How does a protein grip a surface that is largely greasy but interrupted by charges? That was the problem posed by a mostly helical site on a bacterial EthD domain-containing protein, and the binder facing it was a nanobody. Every structure and outcome here was computed, so the effects on binding, however believable, remain predictions.

The target sequence was: MIKMIFCLRRKPGLTREEFQRYWLEEHAPKVRAAVEKIGMVRYVQSHSHDSAMGAAAARARGTADEYDGVMEGWWESEEQARAAFVANGPDAALMLLDDERRFIDLERSTIFMTREHVIF

The starting nanobody was: EVQLVESGGGLVQAGGSLRLFCAASGFTISSYIMAWLRQAPGKRREWVALITSDGRTRYADSVKDRFTISRDNAKNTVSLQMNSLKPEDTAIYFCARFEFIFFDLWGQGTQVTVSS

Predicted complex (target, then binder):
């Protein structure tokens, strides 16, 4: 299993609520419709929310500004993901990127690939 | 500097043929999936053809049997032979490099116009 982490910041001019609503109600159904073509086996949105516990943890550590949310996407492997793209064409991936540009400040967002190590 | 540059676009009558070229510099195409995409006026950019590093090809249904993608590793180029052109093929054509599941490098595009 490999996992993509996408840490998102909202496009200027949107409130966090507007961003998170679009992400869940407009963007997520497009991801669901594209799941077979992009080969993704699991998709999770984690929406940032105001929390005294979160704020305290951040202050205690002096961490950088939070994101508006985190997307996690899983594939079985890079080879499986590439095979799905070759078999199904890239149109779904292009459509999803076009949709992301409508609400995400991509230049202030971060993507990276991970491998999970479950401790509990 | 990593770059893709398309050429070979132009005006052609319906039923005619055209060959597009994409020259890569700053990297070697032999290790990548390379693709052609197109964007018609008022439409989203759509995929046309791809060729894998091991030479397998895939085509969008709308161009299957009319278009052929090929690569020349010695010249570091990708080409698209377009036959039996239709007015619906009118678009800006882009060459792109594919990595993982993303197109991470694009050319500036070359215009193809098919007149009836």

Residues were numbered sequentially along each chain, without an antibody scheme. At the outset, the nanobody's CDR3 lay against the target's Met4, Trp75, Ala81 and Phe85, CDR2 against its Val86 and Ala87, and CDR1 against its Arg82, while the framework covered its Pro90 and Leu94. Each round mutated the best nanobody so far, the incumbent, and was judged against it.

We begin with Ile29Val, in CDR1, which preserved predicted binding. Neither side chain kept steady contact with the target, so the lost carbon presumably mattered little. The starting design remained the incumbent.

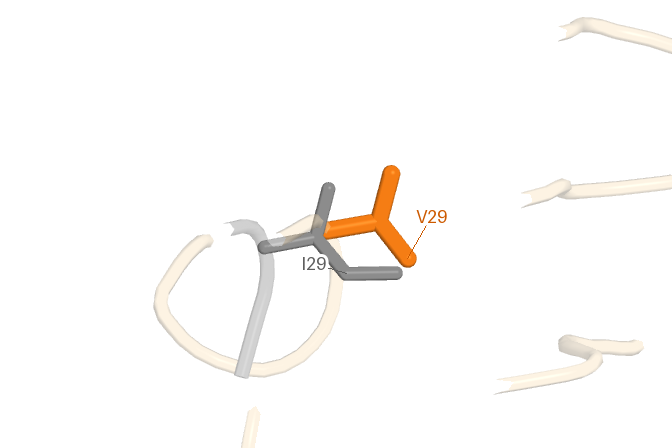
Ile29Val is shown with the old side chain gray and the new one orange; target residues, blue in close-ups, are too distant to appear. In every panel, a dashed line is a polar contact in that particular model; the text goes by what most predictions agree on, which may be fewer bonds.

The Phe102Tyr + Phe103Tyr variant, in CDR3, was predicted to bind no differently. Tyr102 gave up the target's Met4 and merely grazed its Ile111, while Tyr103 hydrogen-bonded to the backbone of the target's Pro90. Gains and losses may have cancelled, and neither mutation was kept.

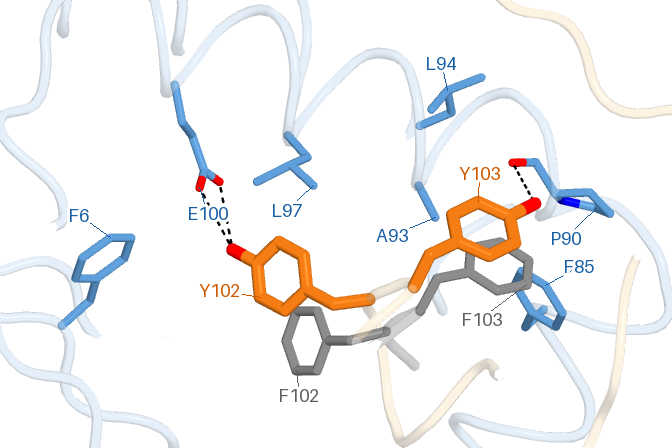
Phe102Tyr + Phe103Tyr is shown near the target's Phe85, Pro90 and Leu94.

One would have expected Arg58Leu, in CDR2, to bind more weakly than the incumbent. Arginine had rested against the target's Val86 and Ala87 and hydrogen-bonded to their backbone. Leucine, with no side-chain donor, only brushed that stretch, which probably explained the loss.

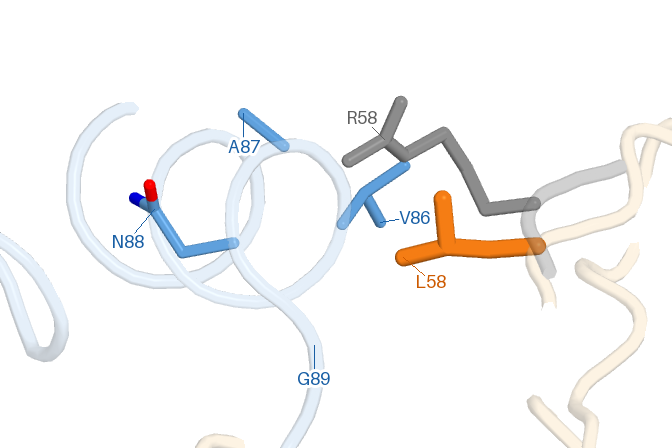
Arg58Leu is shown beside the target's Val86, Ala87, Asn88 and Gly89.

Arg58Asp was built next, and was by far the weaker predicted binder. No reliable arrangement of the complex emerged. Aspartate could not donate arginine's hydrogen bonds, and backbone carbonyls would be unwelcoming neighbors for its negative charge.

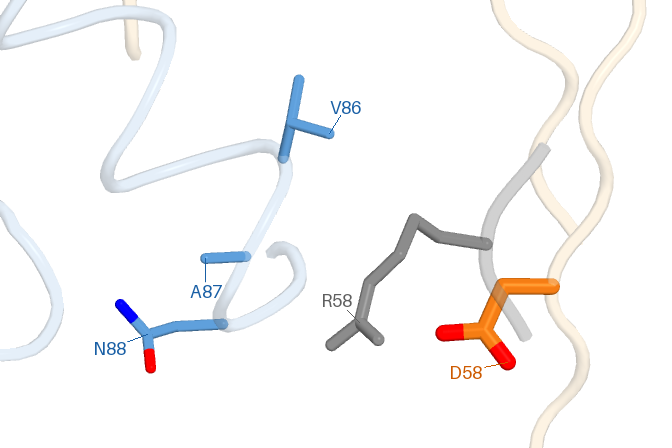
Arg58Asp is shown with the target's Val86, Ala87 and Asn88.

Leu50Arg, also in CDR2, appeared severely detrimental to modelled binding. Leucine had leaned on the target's Val86; with arginine, the docking became too uncertain to interpret. A long, charged side chain probably fitted poorly in this nonpolar spot.

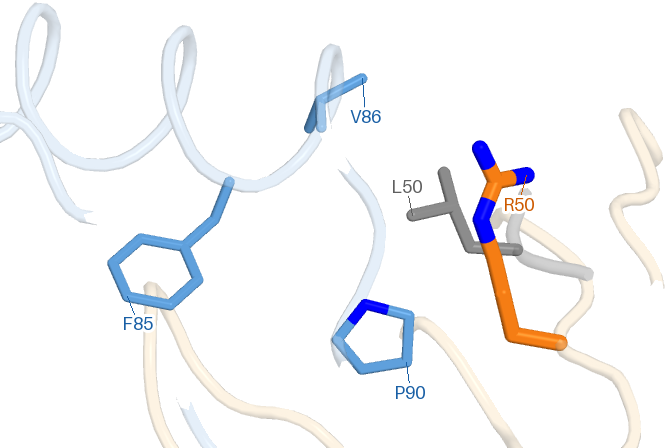
Leu50Arg is shown with the target's Phe85, Val86 and Pro90.

With Ile33Asp, in CDR1, predicted engagement of the target intensified. Isoleucine had simply touched the target's Arg82, whereas aspartate formed a salt bridge with it. That pairing apparently outweighed the loss of the binder's Arg58 hydrogen bonds and the approach of its Arg56 to the like-charged Arg82. This variant became the incumbent.

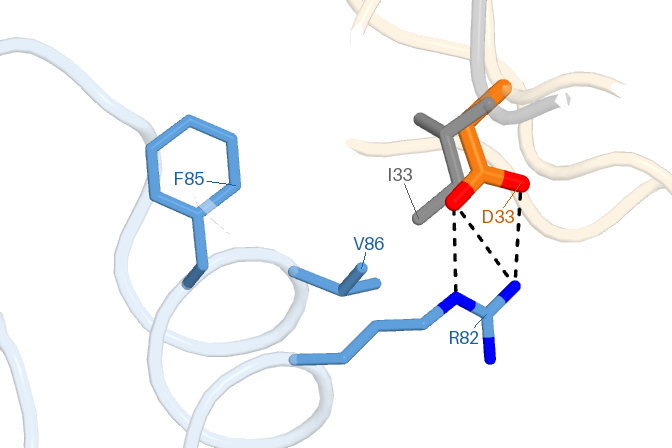
Ile33Asp is shown with the target's Arg82, Phe85 and Val86.

Phe103Tyr, now on its own, preserved computed binding. Its hydroxyl again reached the backbone of the target's Pro90, but the ring lost its packing with Pro90 and Phe85 while keeping Leu94. It looked like an even trade, and the incumbent stayed.

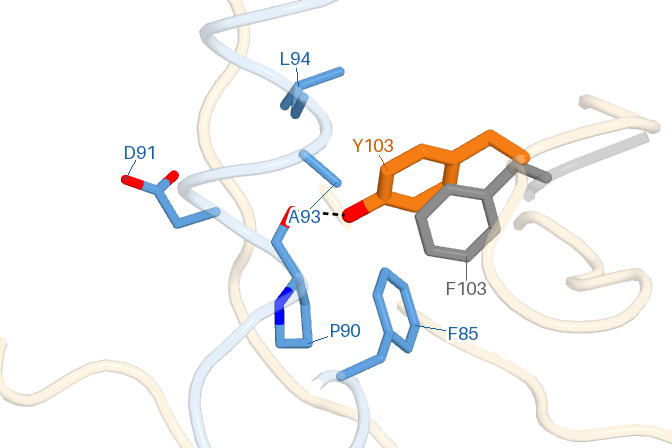
Phe103Tyr is shown with the target's Phe85, Pro90 and Leu94.

The Ser53His + Ile101Phe variant was predicted to bind worse. In CDR2, His53 hydrogen-bonded to the target's Arg82, which serine had hardly reached. In CDR3, Phe101 met the same target residues as isoleucine: Trp75, Ala81 and Phe85. The binder's Leu50 lost Val86, but its Arg58 regained hydrogen bonds, so the contacts neither explained the decline nor singled out a mutation.

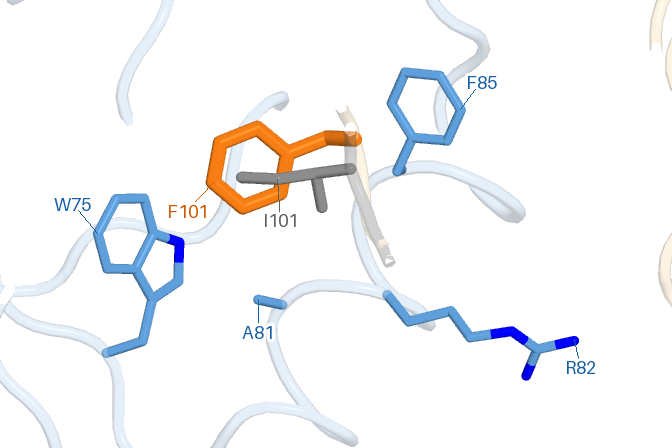
Ile101Phe is shown with the target's Trp75, Ala81, Arg82 and Phe85.

One would have expected Phe100Tyr + Ile101Asp to bind far more weakly than the incumbent. Tyr100 kept the target's Glu78 and added its Arg82. Asp101 left the target's Trp75 and Ala81 and sat against Phe85 and Ala93. Stripping water from a carboxylate among nonpolar groups is costly, which made aspartate the likelier cause, though it was not tested alone.

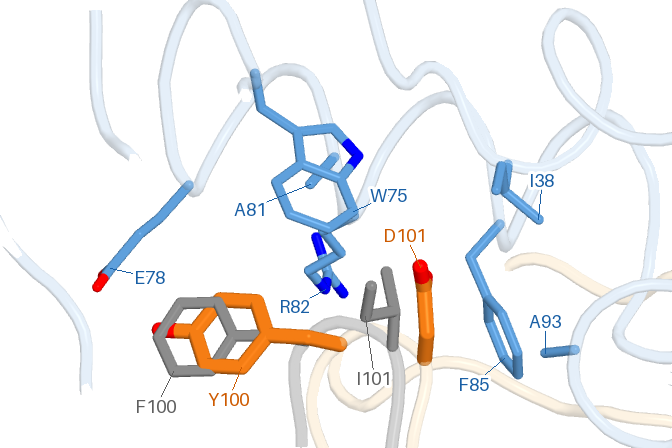
Phe100Tyr + Ile101Asp is shown with the target's Trp75, Glu78, Ala81, Arg82, Phe85 and Ala93.

The Asp54Glu + Phe103Tyr variant, built from the same incumbent, was the stronger predicted binder. Asp54, in CDR2, had made no lasting contact, but glutamate, one carbon longer, formed a salt bridge with the target's Arg82. Tyr103 hydrogen-bonded to the target's Pro90 backbone, this time retaining the ring's packing. Since Phe103Tyr alone had been neutral, the gain probably came from Glu54 or from the combination. Both mutations entered the new incumbent.

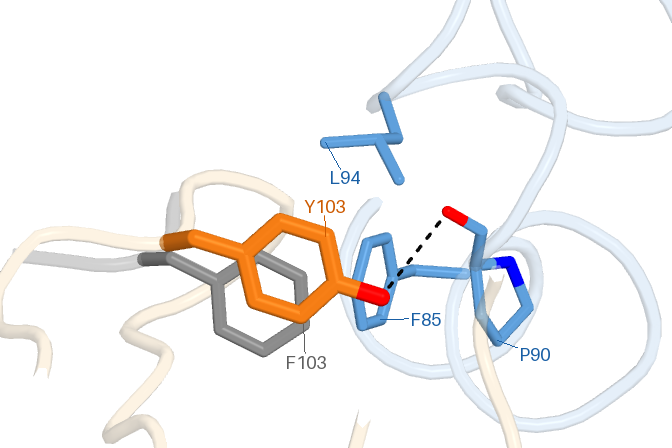
Phe103Tyr is shown with the target's Phe85, Pro90 and Leu94.

Ile101Ala appeared detrimental to modelled binding. Alanine still touched the target's Phe85 but fell short of Trp75 and Ala81. Other binder residues picked up the target's Asp91 and Ala93, apparently without making up for the missing hydrophobic bulk.

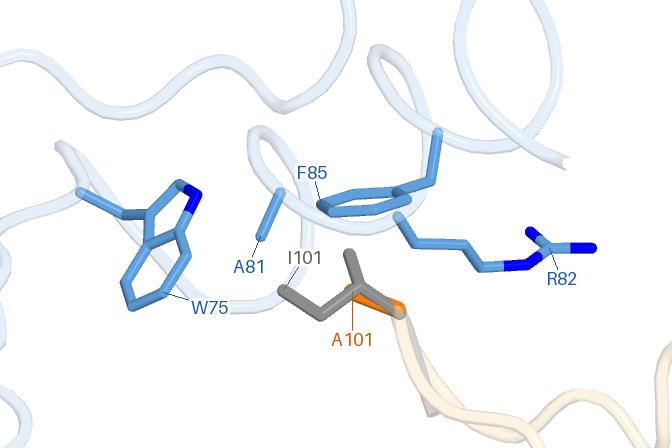
Ile101Ala is shown with the target's Trp75, Ala81, Arg82 and Phe85.

When Arg58Asp was tried on this incumbent, predicted engagement waned, though less steeply than before. Arginine was once again hydrogen-bonding to the backbone of the target's Val86 and Ala87, and aspartate scarcely reached them. Perhaps the salt bridges to Arg82 now helped hold the complex in place. Arginine was retained.

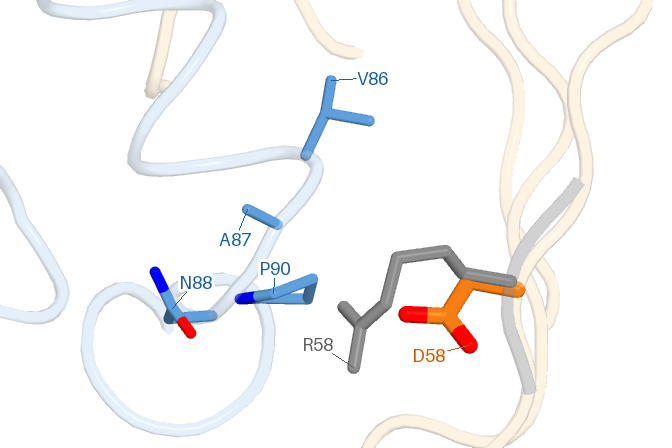
Arg58Asp is shown with the target's Val86, Ala87, Asn88 and Pro90.

Phe98Ile, in CDR3, enhanced predicted binding. Isoleucine kept the target's Phe85 and released its Val86, and the binder's Leu50 likewise moved from Val86 to Phe85. In the framework, Arg44 left the like-charged Arg102 of the target and formed a salt bridge with its Asp91, which the binder's Trp47 also touched. The smaller side chain may have let the surfaces settle more comfortably. This became the incumbent.

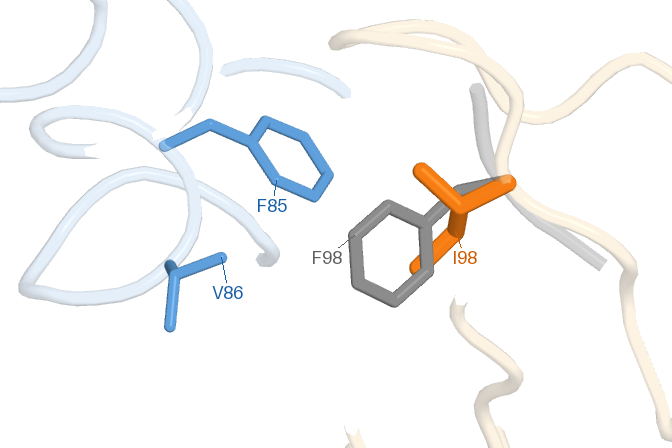
Phe98Ile is shown with the target's Phe85 and Val86.

The Ser31Asp variant, in CDR1, was predicted to bind no differently and was not kept. Neither residue held a steady contact with the target, so the added charge seemingly found no partner.

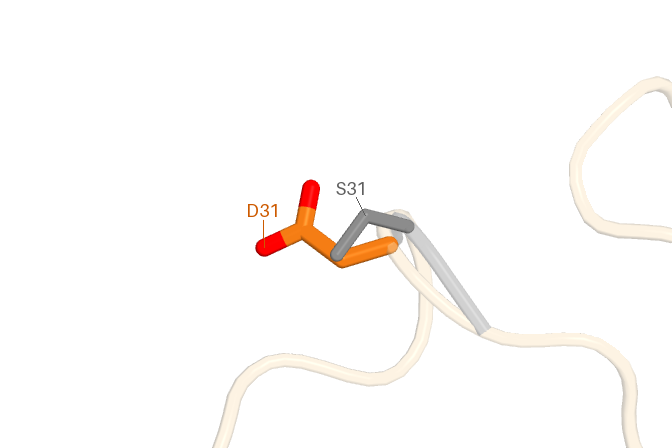
Ser31Asp is shown with no target residue near enough to draw.

One would have expected Ile101Met to bind about as tightly as the incumbent. Methionine, similar in size and also nonpolar, covered the target's Trp75, Ala81 and Phe85 just as isoleucine had. Isoleucine stayed.

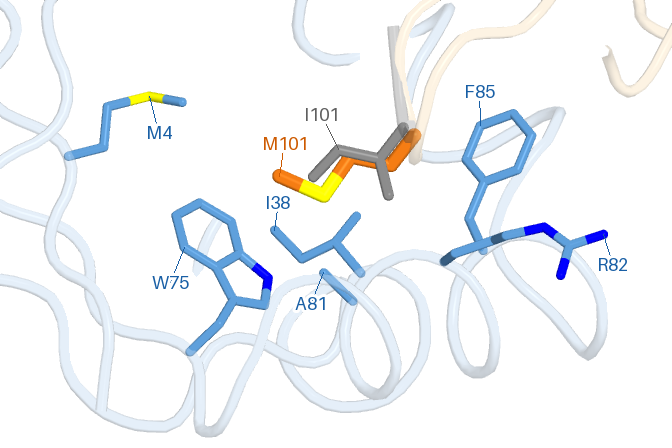
Ile101Met is shown with the target's Met4, Trp75, Ala81 and Phe85.

The Thr52Asn + Glu54Arg variant, altered in CDR2, was the weaker predicted binder. Asn52 lost threonine's contact with the target's Val86, and Arg54 lost the salt bridge to its Arg82. The charge reversal was a natural suspect, but the effects could not be separated.

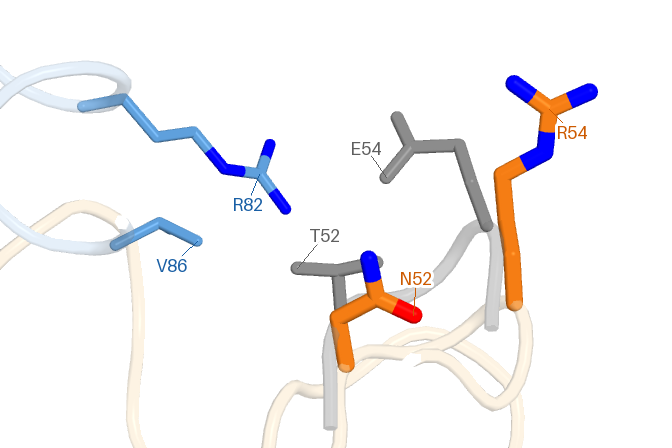
Thr52Asn + Glu54Arg is shown with the target's Arg82 and Val86.

Thr52Ser appeared inconsequential for modelled binding, and the incumbent stood. Serine also lost the target's Val86 and only skimmed its Arg82. That suggested the Val86 contact was dispensable, strengthening the suspicion against Arg54.

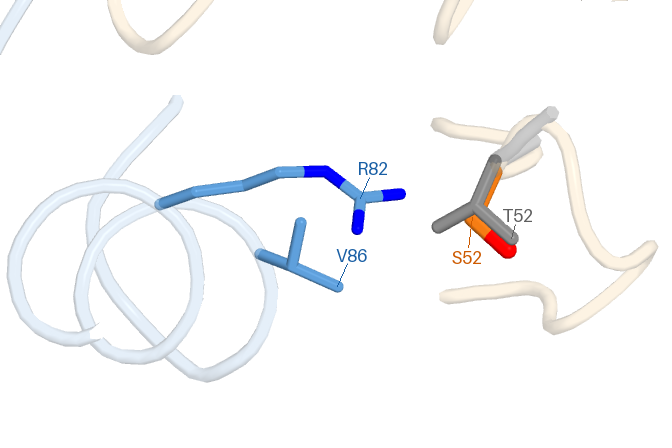
Thr52Ser is shown with the target's Arg82 and Val86.

With Ile98Leu, predicted engagement persisted essentially unchanged, and isoleucine was retained. Both isomers lay against the target's Phe85, so the position of the branch seemed unimportant.

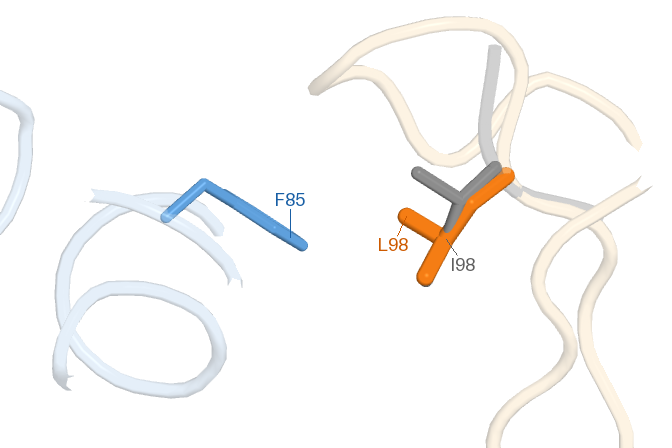
Ile98Leu is shown beside the target's Phe85.

The best design overall therefore carried Ile33Asp + Asp54Glu + Phe98Ile + Phe103Tyr. It was predicted to bind far better than the starting nanobody, with a confidently modelled interface.

Its sequence was: EVQLVESGGGLVQAGGSLRLFCAASGFTISSYDMAWLRQAPGKRREWVALITSEGRTRYADSVKDRFTISRDNAKNTVSLQMNSLKPEDTAIYFCARIEFIFYDLWGQGTQVTVSS

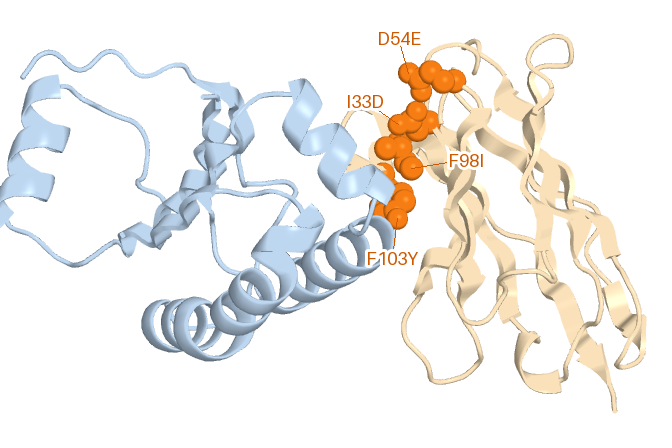
The final complex is shown with the target pale blue, the binder pale orange and the side chains that differ from the start as orange spheres.

So what did this target want? The predictions favored acidic side chains within reach of its Arg82: aspartate at binder position 33 and glutamate at 54. Around its Trp75, Ala81 and Phe85, they favored medium-sized nonpolar residues, with isoleucine or methionine at binder position 101, and isoleucine or leucine rather than phenylalanine at 98. Either phenylalanine or tyrosine served at 103, over the target's Pro90 and Leu94. Arginine was preferred at 58, probably for its backbone hydrogen bonds, although those came and went between models. The framework also took part, with Arg44 pairing with the target's Asp91, and Leu37, Arg45 and Trp106 covering its Leu94.

The predictions argued against arginine in place of the binder's Leu50, leucine or aspartate at 58, and alanine at 101. More tentatively, since they came in paired mutations, they disfavored aspartate at 101 and arginine at 54. Added charge was favored where it met an opposite charge, and the greasy center was best met with hydrocarbon of the right size.